# Recognition of a strand edge and helical face on a Roadblock/LAMTOR2 protein

The edge of a β-sheet offers backbone groups that need hydrogen-bond partners, while a hydrophobic helical face needs side chains of complementary shape. This site on a bacterial Roadblock/LAMTOR2 domain-containing protein presented both, with charged residues around the rim, and a 70-residue minibinder had to satisfy them together. All structures and outcomes described here were computed from models of the interface, not measured.

Target sequence: MKKESHKMCDITNMKEDKVELDTILEGLKDELPEFVAAAIAGSDGLTISTLTKDSSVDMSMVGAEFASIVSMVSKAGREINAGKLHSSIFSTDNYHILTSQVGETPFFQIICLRSDGNIGKARYLMGKTEARIKEAIL

Starting binder sequence: ESRIDRLVRVFEEVAEDYGLESEIEFTADDPDDRKGRPSFVVTFRLRKPKGGDIEALLRFLRLLRARLRQ

This is the structural model for those sequences.
Amino acid sequence: MKKESHKMCDITNMKEDKVELDTILEGLKDELPEFVAAAIAGSDGLTISTLTKDSSVDMSMVGAEFASIVSMVSKAGREINAGKLHSSIFSTDNYHILTSQVGETPFFQIICLRSDGNIGKARYLMGKTEARIKEAIL
Amino acid sequence: ESRIDRLVRVFEEVAEDYGLESEIEFTADDPDDRKGRPSFVVTFRLRKPKGGDIEALLRFLRLLRARLRQ
């Protein structure tokens, strides 16, 4: 059996997975009035789905930086037995950037909101979409 | 020095170099206790970013990452 046939099947599944992931992000945008951007990123820092309402936001760069920070915080948390890093929040005067782990996968969600955005609602929605994202990635 | 103490110290040092007021907080996250594994949330707060744009935040994060790797 040649590995090439498995590779071709994987490529087809990746296209279907991307369409579903893009649809999930559109749903997040529709539910959050203060939405700026969102992404689904891997622990390697590569985004596999992005949606930007404000074109000045480069979610590929956001994904890369947050993958590094999330990894470092996760290691620190394990060292002190604080458990698993579930999510992170970066807040400035103008923005909130939230990340949320997608189950036991190497992926995480990112949402960027304006600072008047509802962090609690965003976290709730990320929790609700976690299973759907996990299913689309598998 | 533990990794978490280093993370806090370096975050605060980088923020000070940028002239930013900063805060970092770790909180227990209740929803994952049912899975038999504890979990946590980290919150980073930065005040007075000049202009407050996302590119300034990304520059800060790149410097933070570089300093943590040293």

In the starting model, the binder's second strand paired with the target backbone from Lys84 to Ser91, and its two helices lay against the target's helical face. Each mutant was compared with the reference, meaning the best design up to that point.

## 1. Val41 to Ile

Predicted binding after mutation of Val41 to Ile was on par with the reference. This second-strand valine had packed against target Ile89, whereas isoleucine only grazed it and its neighbors. Binder Val42 gained contact with target Leu85, and binder Asp29 lost its salt bridge to target Arg123. The mutation was not kept.

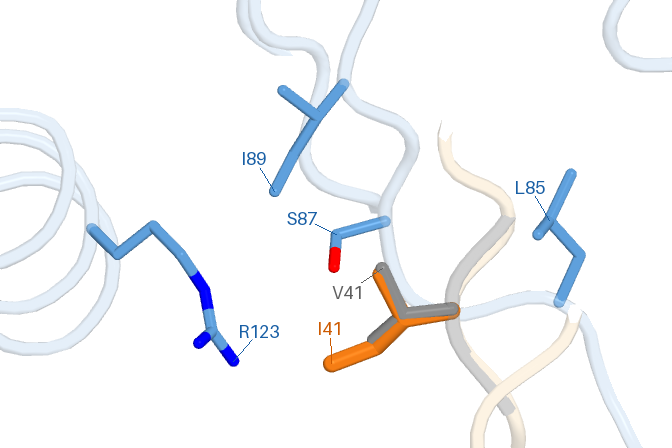
Val41 to Ile near target Leu85, Ser87, Ile89 and Arg123, with the old side chain gray, the new one orange and target residues blue. Each close-up shows one of several predicted models, with close polar atoms joined by dashes; the discussion ignores those that don't recur across predictions.

## 2. Leu46 to Trp

According to the prediction, the Leu46 to Trp mutant bound far worse than the reference, and it was discarded. The backbone at this second-strand position still hydrogen-bonded to target Ser91, and tryptophan added packing against target Thr92. These contacts did not explain the loss; the indole may have been too bulky for the binder's own packing.

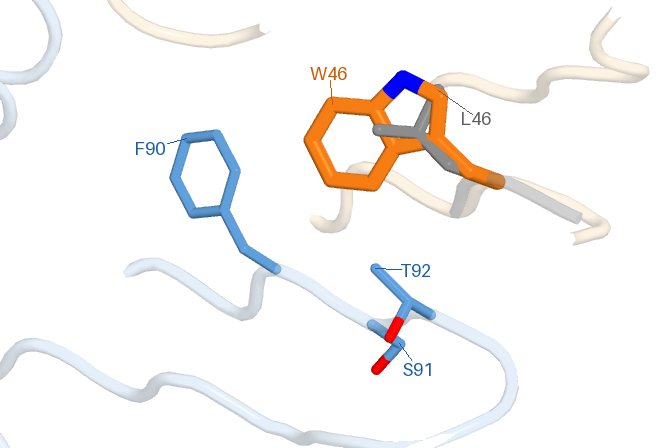
Leu46 to Trp near target Phe90, Ser91 and Thr92.

## 3. Ser39 to Gln

With Ser39 changed to Gln, binding was expected to stay about the same. Serine, early in the second strand, had only brushed the target loop, while the longer glutamine rested against target His86. The added reach brought no evident benefit, and serine stayed.

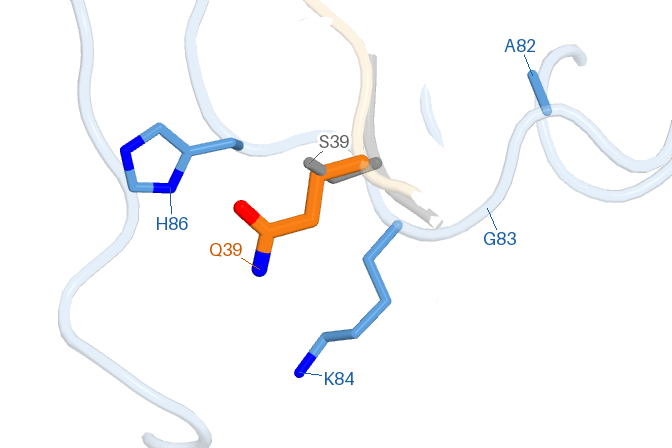
Ser39 to Gln near target Ala82, Gly83, Lys84 and His86.

## 4. Arg37 to Tyr

The model suggested that mutating Arg37 to Tyr left affinity where it was. This loop arginine had made glancing contact with target Glu104, and tyrosine instead lay against target Lys84. An aromatic ring can cover a lysine's methylene groups, but the exchange earned no place in the reference.

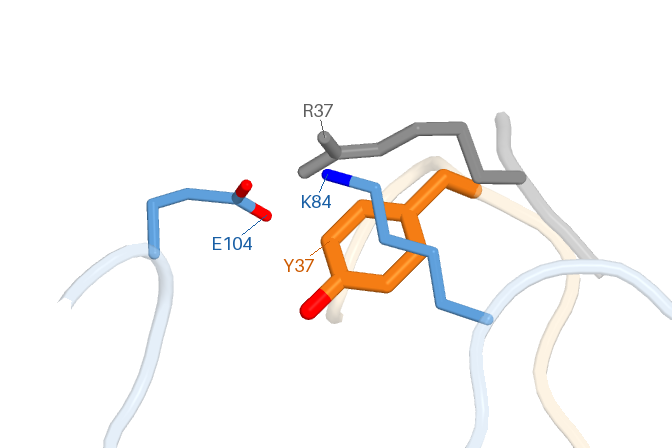
Arg37 to Tyr near target Lys84 and Glu104.

## 5. Arg37 to Pro

When Arg37 was replaced by Pro, the modelled complex was about as tight as before. Proline made no lasting target contact, although binder Leu58 and Arg65 gained packing on target Glu65 and Met72, respectively. The loop apparently tolerated a rigid, uncharged residue, but the reference was unchanged.

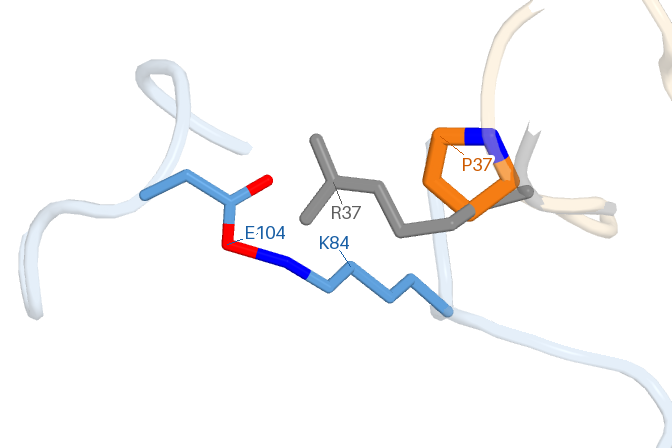
Arg37 to Pro near target Lys84 and Glu104.

## 6. Leu7 to Asn

Taken on its own, Leu7 to Asn appeared strongly to disfavor binding in the prediction. Leucine in the first helix had packed against target Val73; asparagine merely skimmed target Met72 and Ala76. A polar amide probably paid for desolvation on this apolar surface without replacing the lost packing. New contact between binder Val42 and target Leu85 did not compensate, and leucine was retained.

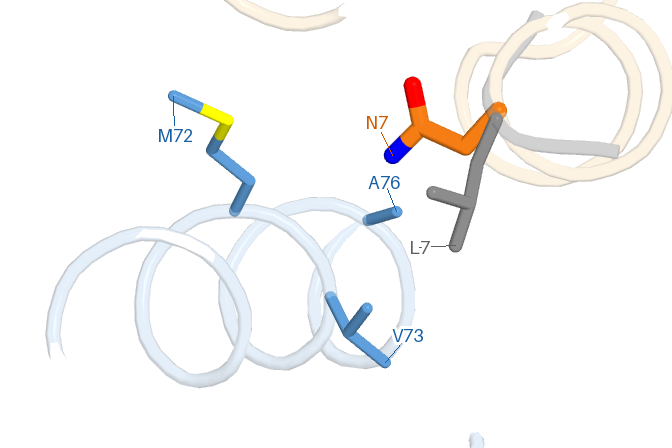
Leu7 to Asn near target Met72, Val73 and Ala76.

## 7. Phe26 to Met

Computed binding after mutation of Phe26 to Met matched that of the reference. This first-strand position traded a faint contact with target Val73 for an equally faint one with target Ile80. Either hydrophobic residue seemed adequate so far back from the interface, and phenylalanine remained.

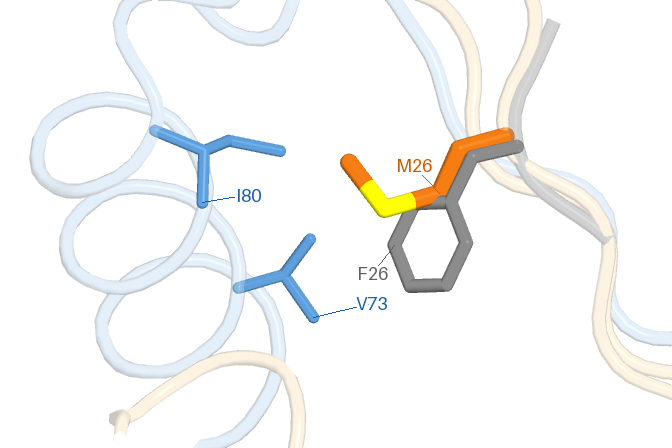
Phe26 to Met near target Val73 and Ile80.

## 8. Arg37 to Lys

The Arg37 to Lys mutant was predicted to bind much like the reference and was set aside. Lysine preserved the charge but lost the light contact with target Glu104. With the tyrosine and proline mutants, this suggested that the side chain here contributed little.

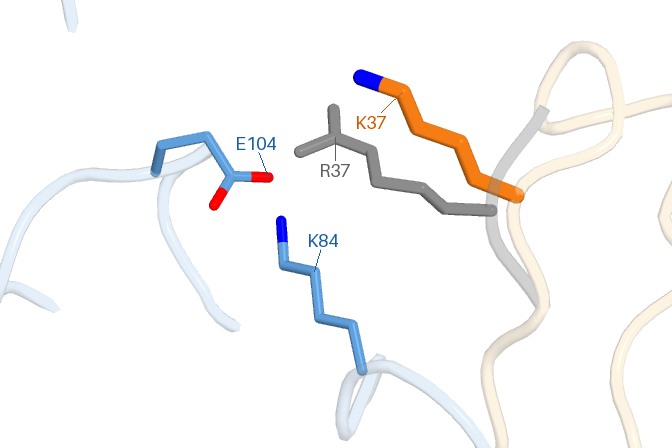
Arg37 to Lys near target Lys84 and Glu104.

## 9. Pro38 to Gln

Introducing Gln in place of Pro38 left expected binding about the same. This loop residue lost its packing on target Gly83 but kept its backbone hydrogen bond to target Lys84, while binder Phe44 gained contact with target Ile69. The ring seemed dispensable, though nothing favored replacing it.

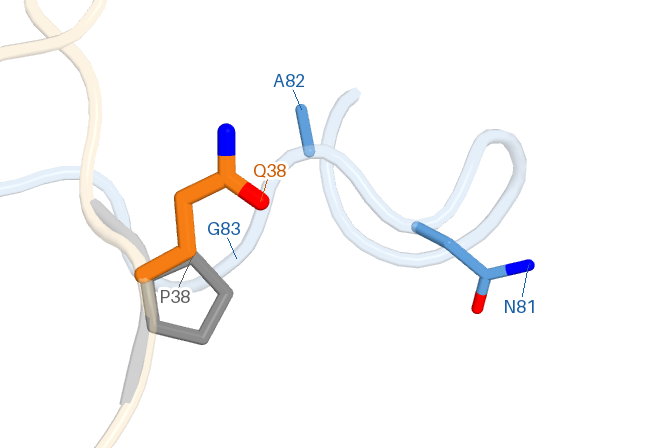
Pro38 to Gln near target Asn81, Ala82 and Gly83.

## 10. Val41 to Arg

The model placed the affinity of the Val41 to Arg mutant level with the reference. Arginine packed against target Ser87, Ile89 and Arg123, bringing like charges together. As with isoleucine, binder Val42 reached target Leu85 and the salt bridge from binder Asp29 disappeared. Broader packing may have offset the repulsion, or the position may simply have been permissive. Valine stayed.

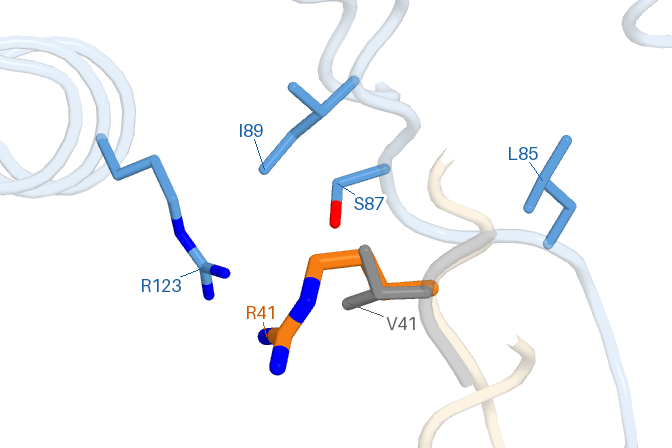
Val41 to Arg near target Leu85, Ser87, Ile89 and Arg123.

## 11. Ile4 to Met

When Ile4 was changed to Met, the predicted complex was tighter. Both residues packed from the first helix against target Ala76 and Ile80. Elsewhere, binder Leu58 gained target Glu65 and Phe66, binder Arg65 gained target Met72, and binder Val41 lost target Ile89. The flexible, unbranched methionine may have let the helices settle more closely, although its own partners were unchanged. This mutant became the reference.

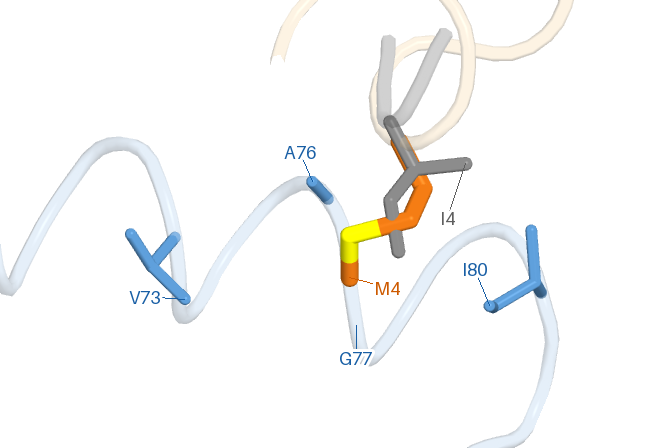
Ile4 to Met near target Val73, Ala76, Gly77 and Ile80.

## 12. Lys48 to Gly

Added to the Met4 design, Lys48 to Gly appeared to favor binding in the model. The backbone hydrogen bond from this loop position to target Asp93 persisted, and binder Gly52 formed a new one to target Thr92. Binder Leu57 and Leu58 lost packing on target Thr92 and Phe66, respectively. Glycine's conformational freedom plausibly helped the loop fit. The double mutant became the reference.

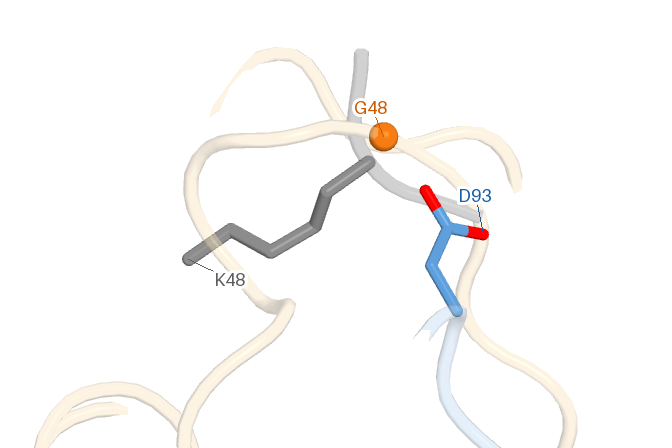
Lys48 to Gly near target Asp93.

## 13. Arg62 to Gln

Predicted binding after mutation of Arg62 to Gln was comparable to the reference. In the reference, this second-helix arginine packed against target Glu65 and formed a salt bridge with it. Glutamine kept the packing and substituted a neutral hydrogen bond, which apparently served as well. It was not adopted.

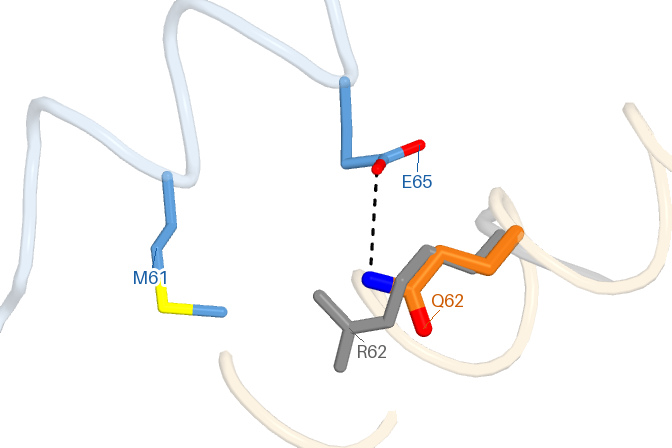
Arg62 to Gln near target Met61 and Glu65.

## 14. Pro38 to Arg

By prediction, the Pro38 to Arg mutant bound no differently from the reference. Arginine gave up packing on target Gly83 and hydrogen-bonded to the backbone of target Asn81. The main-chain bond to target Lys84 survived, as it had with glutamine, and probably mattered more than the side chain. Proline was kept.

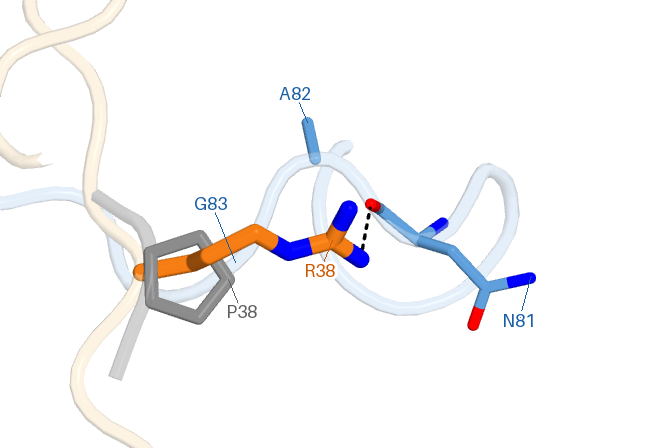
Pro38 to Arg near target Asn81, Ala82 and Gly83.

## 15. Asp29 to Met

With Asp29 changed to Met, binding was expected to hold roughly steady. In the current reference, this loop aspartate lay only loosely against target His86 and Arg123, so there was little to lose. Methionine packed on that histidine to no clear advantage and was not carried forward.

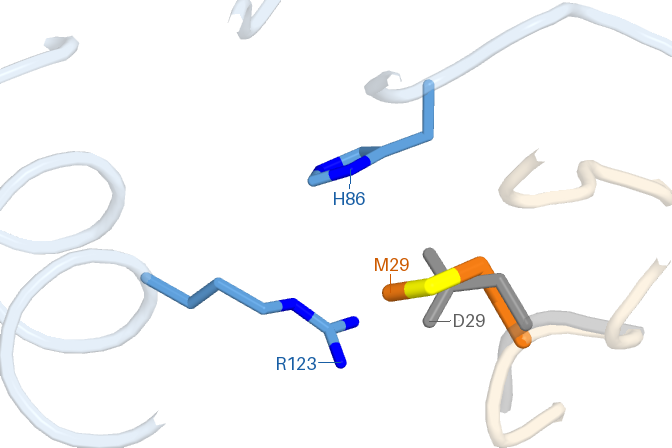
Asp29 to Met near target His86 and Arg123.

## 16. Ser39 to Thr

The model indicated that Ser39 to Thr left affinity essentially unaltered. Serine now packed against target Lys84, and threonine also reached target His86. Binder Arg3 gained contact with target Lys75, and binder Asp29 regained its salt bridge to target Arg123. These peripheral additions seemed to count for little, and the reference stood.

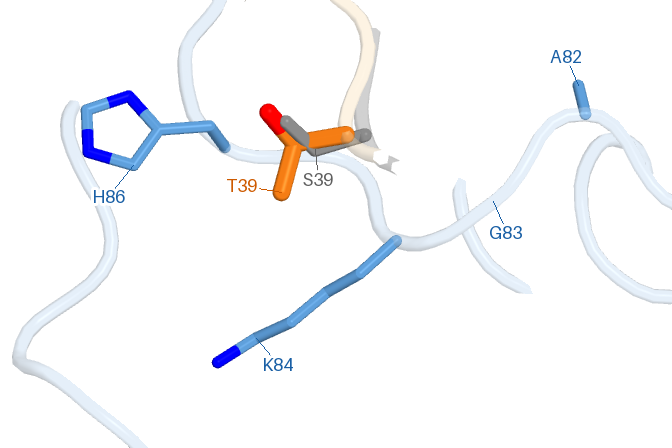
Ser39 to Thr near target Ala82, Gly83, Lys84 and His86.

## 17. Asp29 to Leu

When Leu replaced Asp29, the computed complex was no tighter or weaker. Like methionine, leucine turned a loose approach into packing on target His86. Binder Arg37 also paired with target Glu104, and binder Arg3 met target Lys75. Covering the histidine again went unrewarded, so aspartate remained.

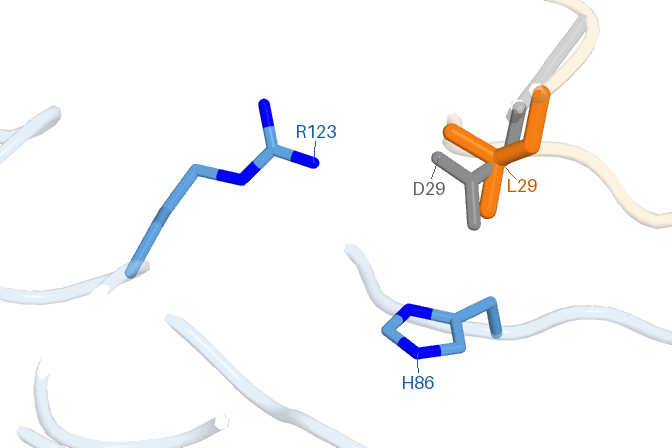
Asp29 to Leu near target His86 and Arg123.

## 18. Arg62 to Lys

On its own, Arg62 to Lys appeared neutral for predicted binding and was not kept. Lysine packed against target Glu65 without arginine's salt bridge, while binder Asp29 and Leu57 gained contact with target His86 and Thr92, respectively. As with glutamine, this ion pair seemed expendable, perhaps because binder Arg65 engaged the same glutamate.

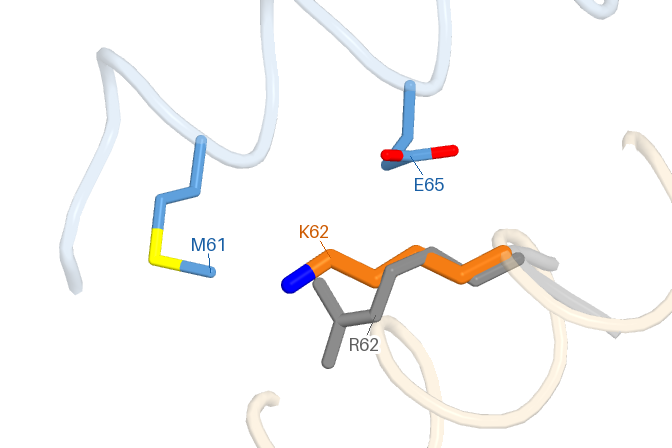
Arg62 to Lys near target Met61 and Glu65.

## 19. Leu46 to Ser

Predicted binding after mutation of Leu46 to Ser was far worse than that of the reference, and the mutant was dropped. The backbone bond to target Ser91 remained, but binder Ser39, Gly52 and Leu58 lost their contacts with target Lys84, Thr92 and Met61, respectively. Gains elsewhere, including binder Phe11 on target Phe90, did not compensate. Since both a larger and a smaller residue fared badly, leucine probably filled a space that held the binder's strand and adjoining loop in position.

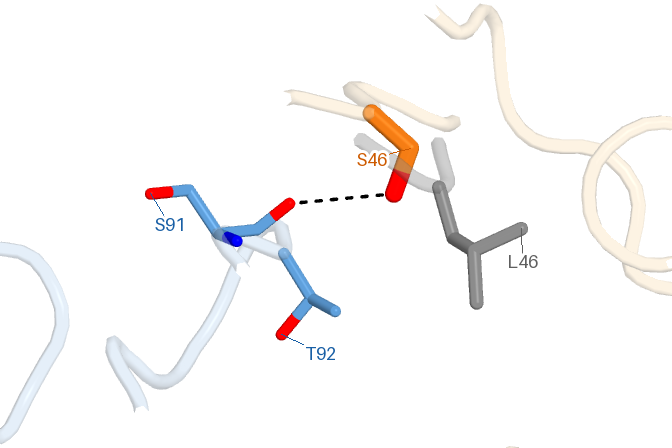
Leu46 to Ser near target Ser91 and Thr92.

## What the target wanted from a binder

The best design carried Ile4 to Met and Lys48 to Gly. It was predicted to bind far better than the starting design, with a confidently modelled interface.

Final binder sequence: ESRMDRLVRVFEEVAEDYGLESEIEFTADDPDDRKGRPSFVVTFRLRGPKGGDIEALLRFLRLLRARLRQ

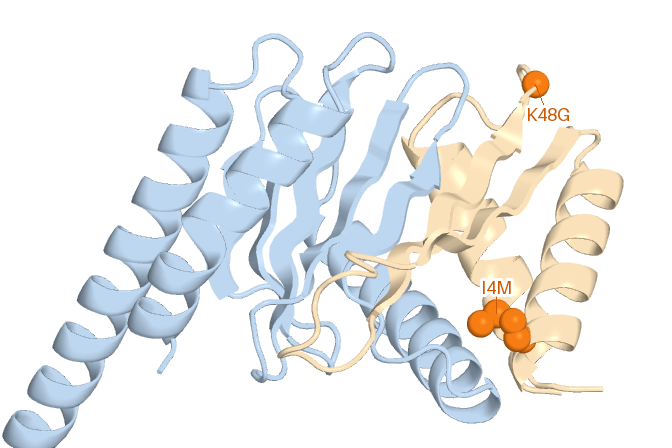
The final complex, with the target pale blue, the binder pale orange and side chains that differ from the start shown as orange spheres.

The predictions favored a paired strand backed by hydrophobic packing. Binder Pro38, Phe40, Val42, Phe44 and Leu46 supplied backbone hydrogen bonds along the target from Lys84 to Ser91, and the side chains of binder Phe40, Val42 and Phe44 converged on target Val73. In the second helix, binder Ile54, Leu57, Leu58, Leu61 and Leu68 covered a patch including target Val62, Phe66, Met72, Phe90 and Ile97. Apart from positions 38 and 46, these roles rested on the modelled contacts alone.

Among the binder positions tested, the models preferred flexible, apolar methionine at 4, leucine at 7 and 46, and glycine at 48, where the loop met the target through its backbone. They argued against a polar residue such as asparagine at 7, and against either a bulky aromatic or a small polar residue at 46. Positions 26, 29, 37, 38, 39, 41 and 62 tolerated every substitution tried, and extra contacts or ion pairs at the rim brought no clear predicted gain.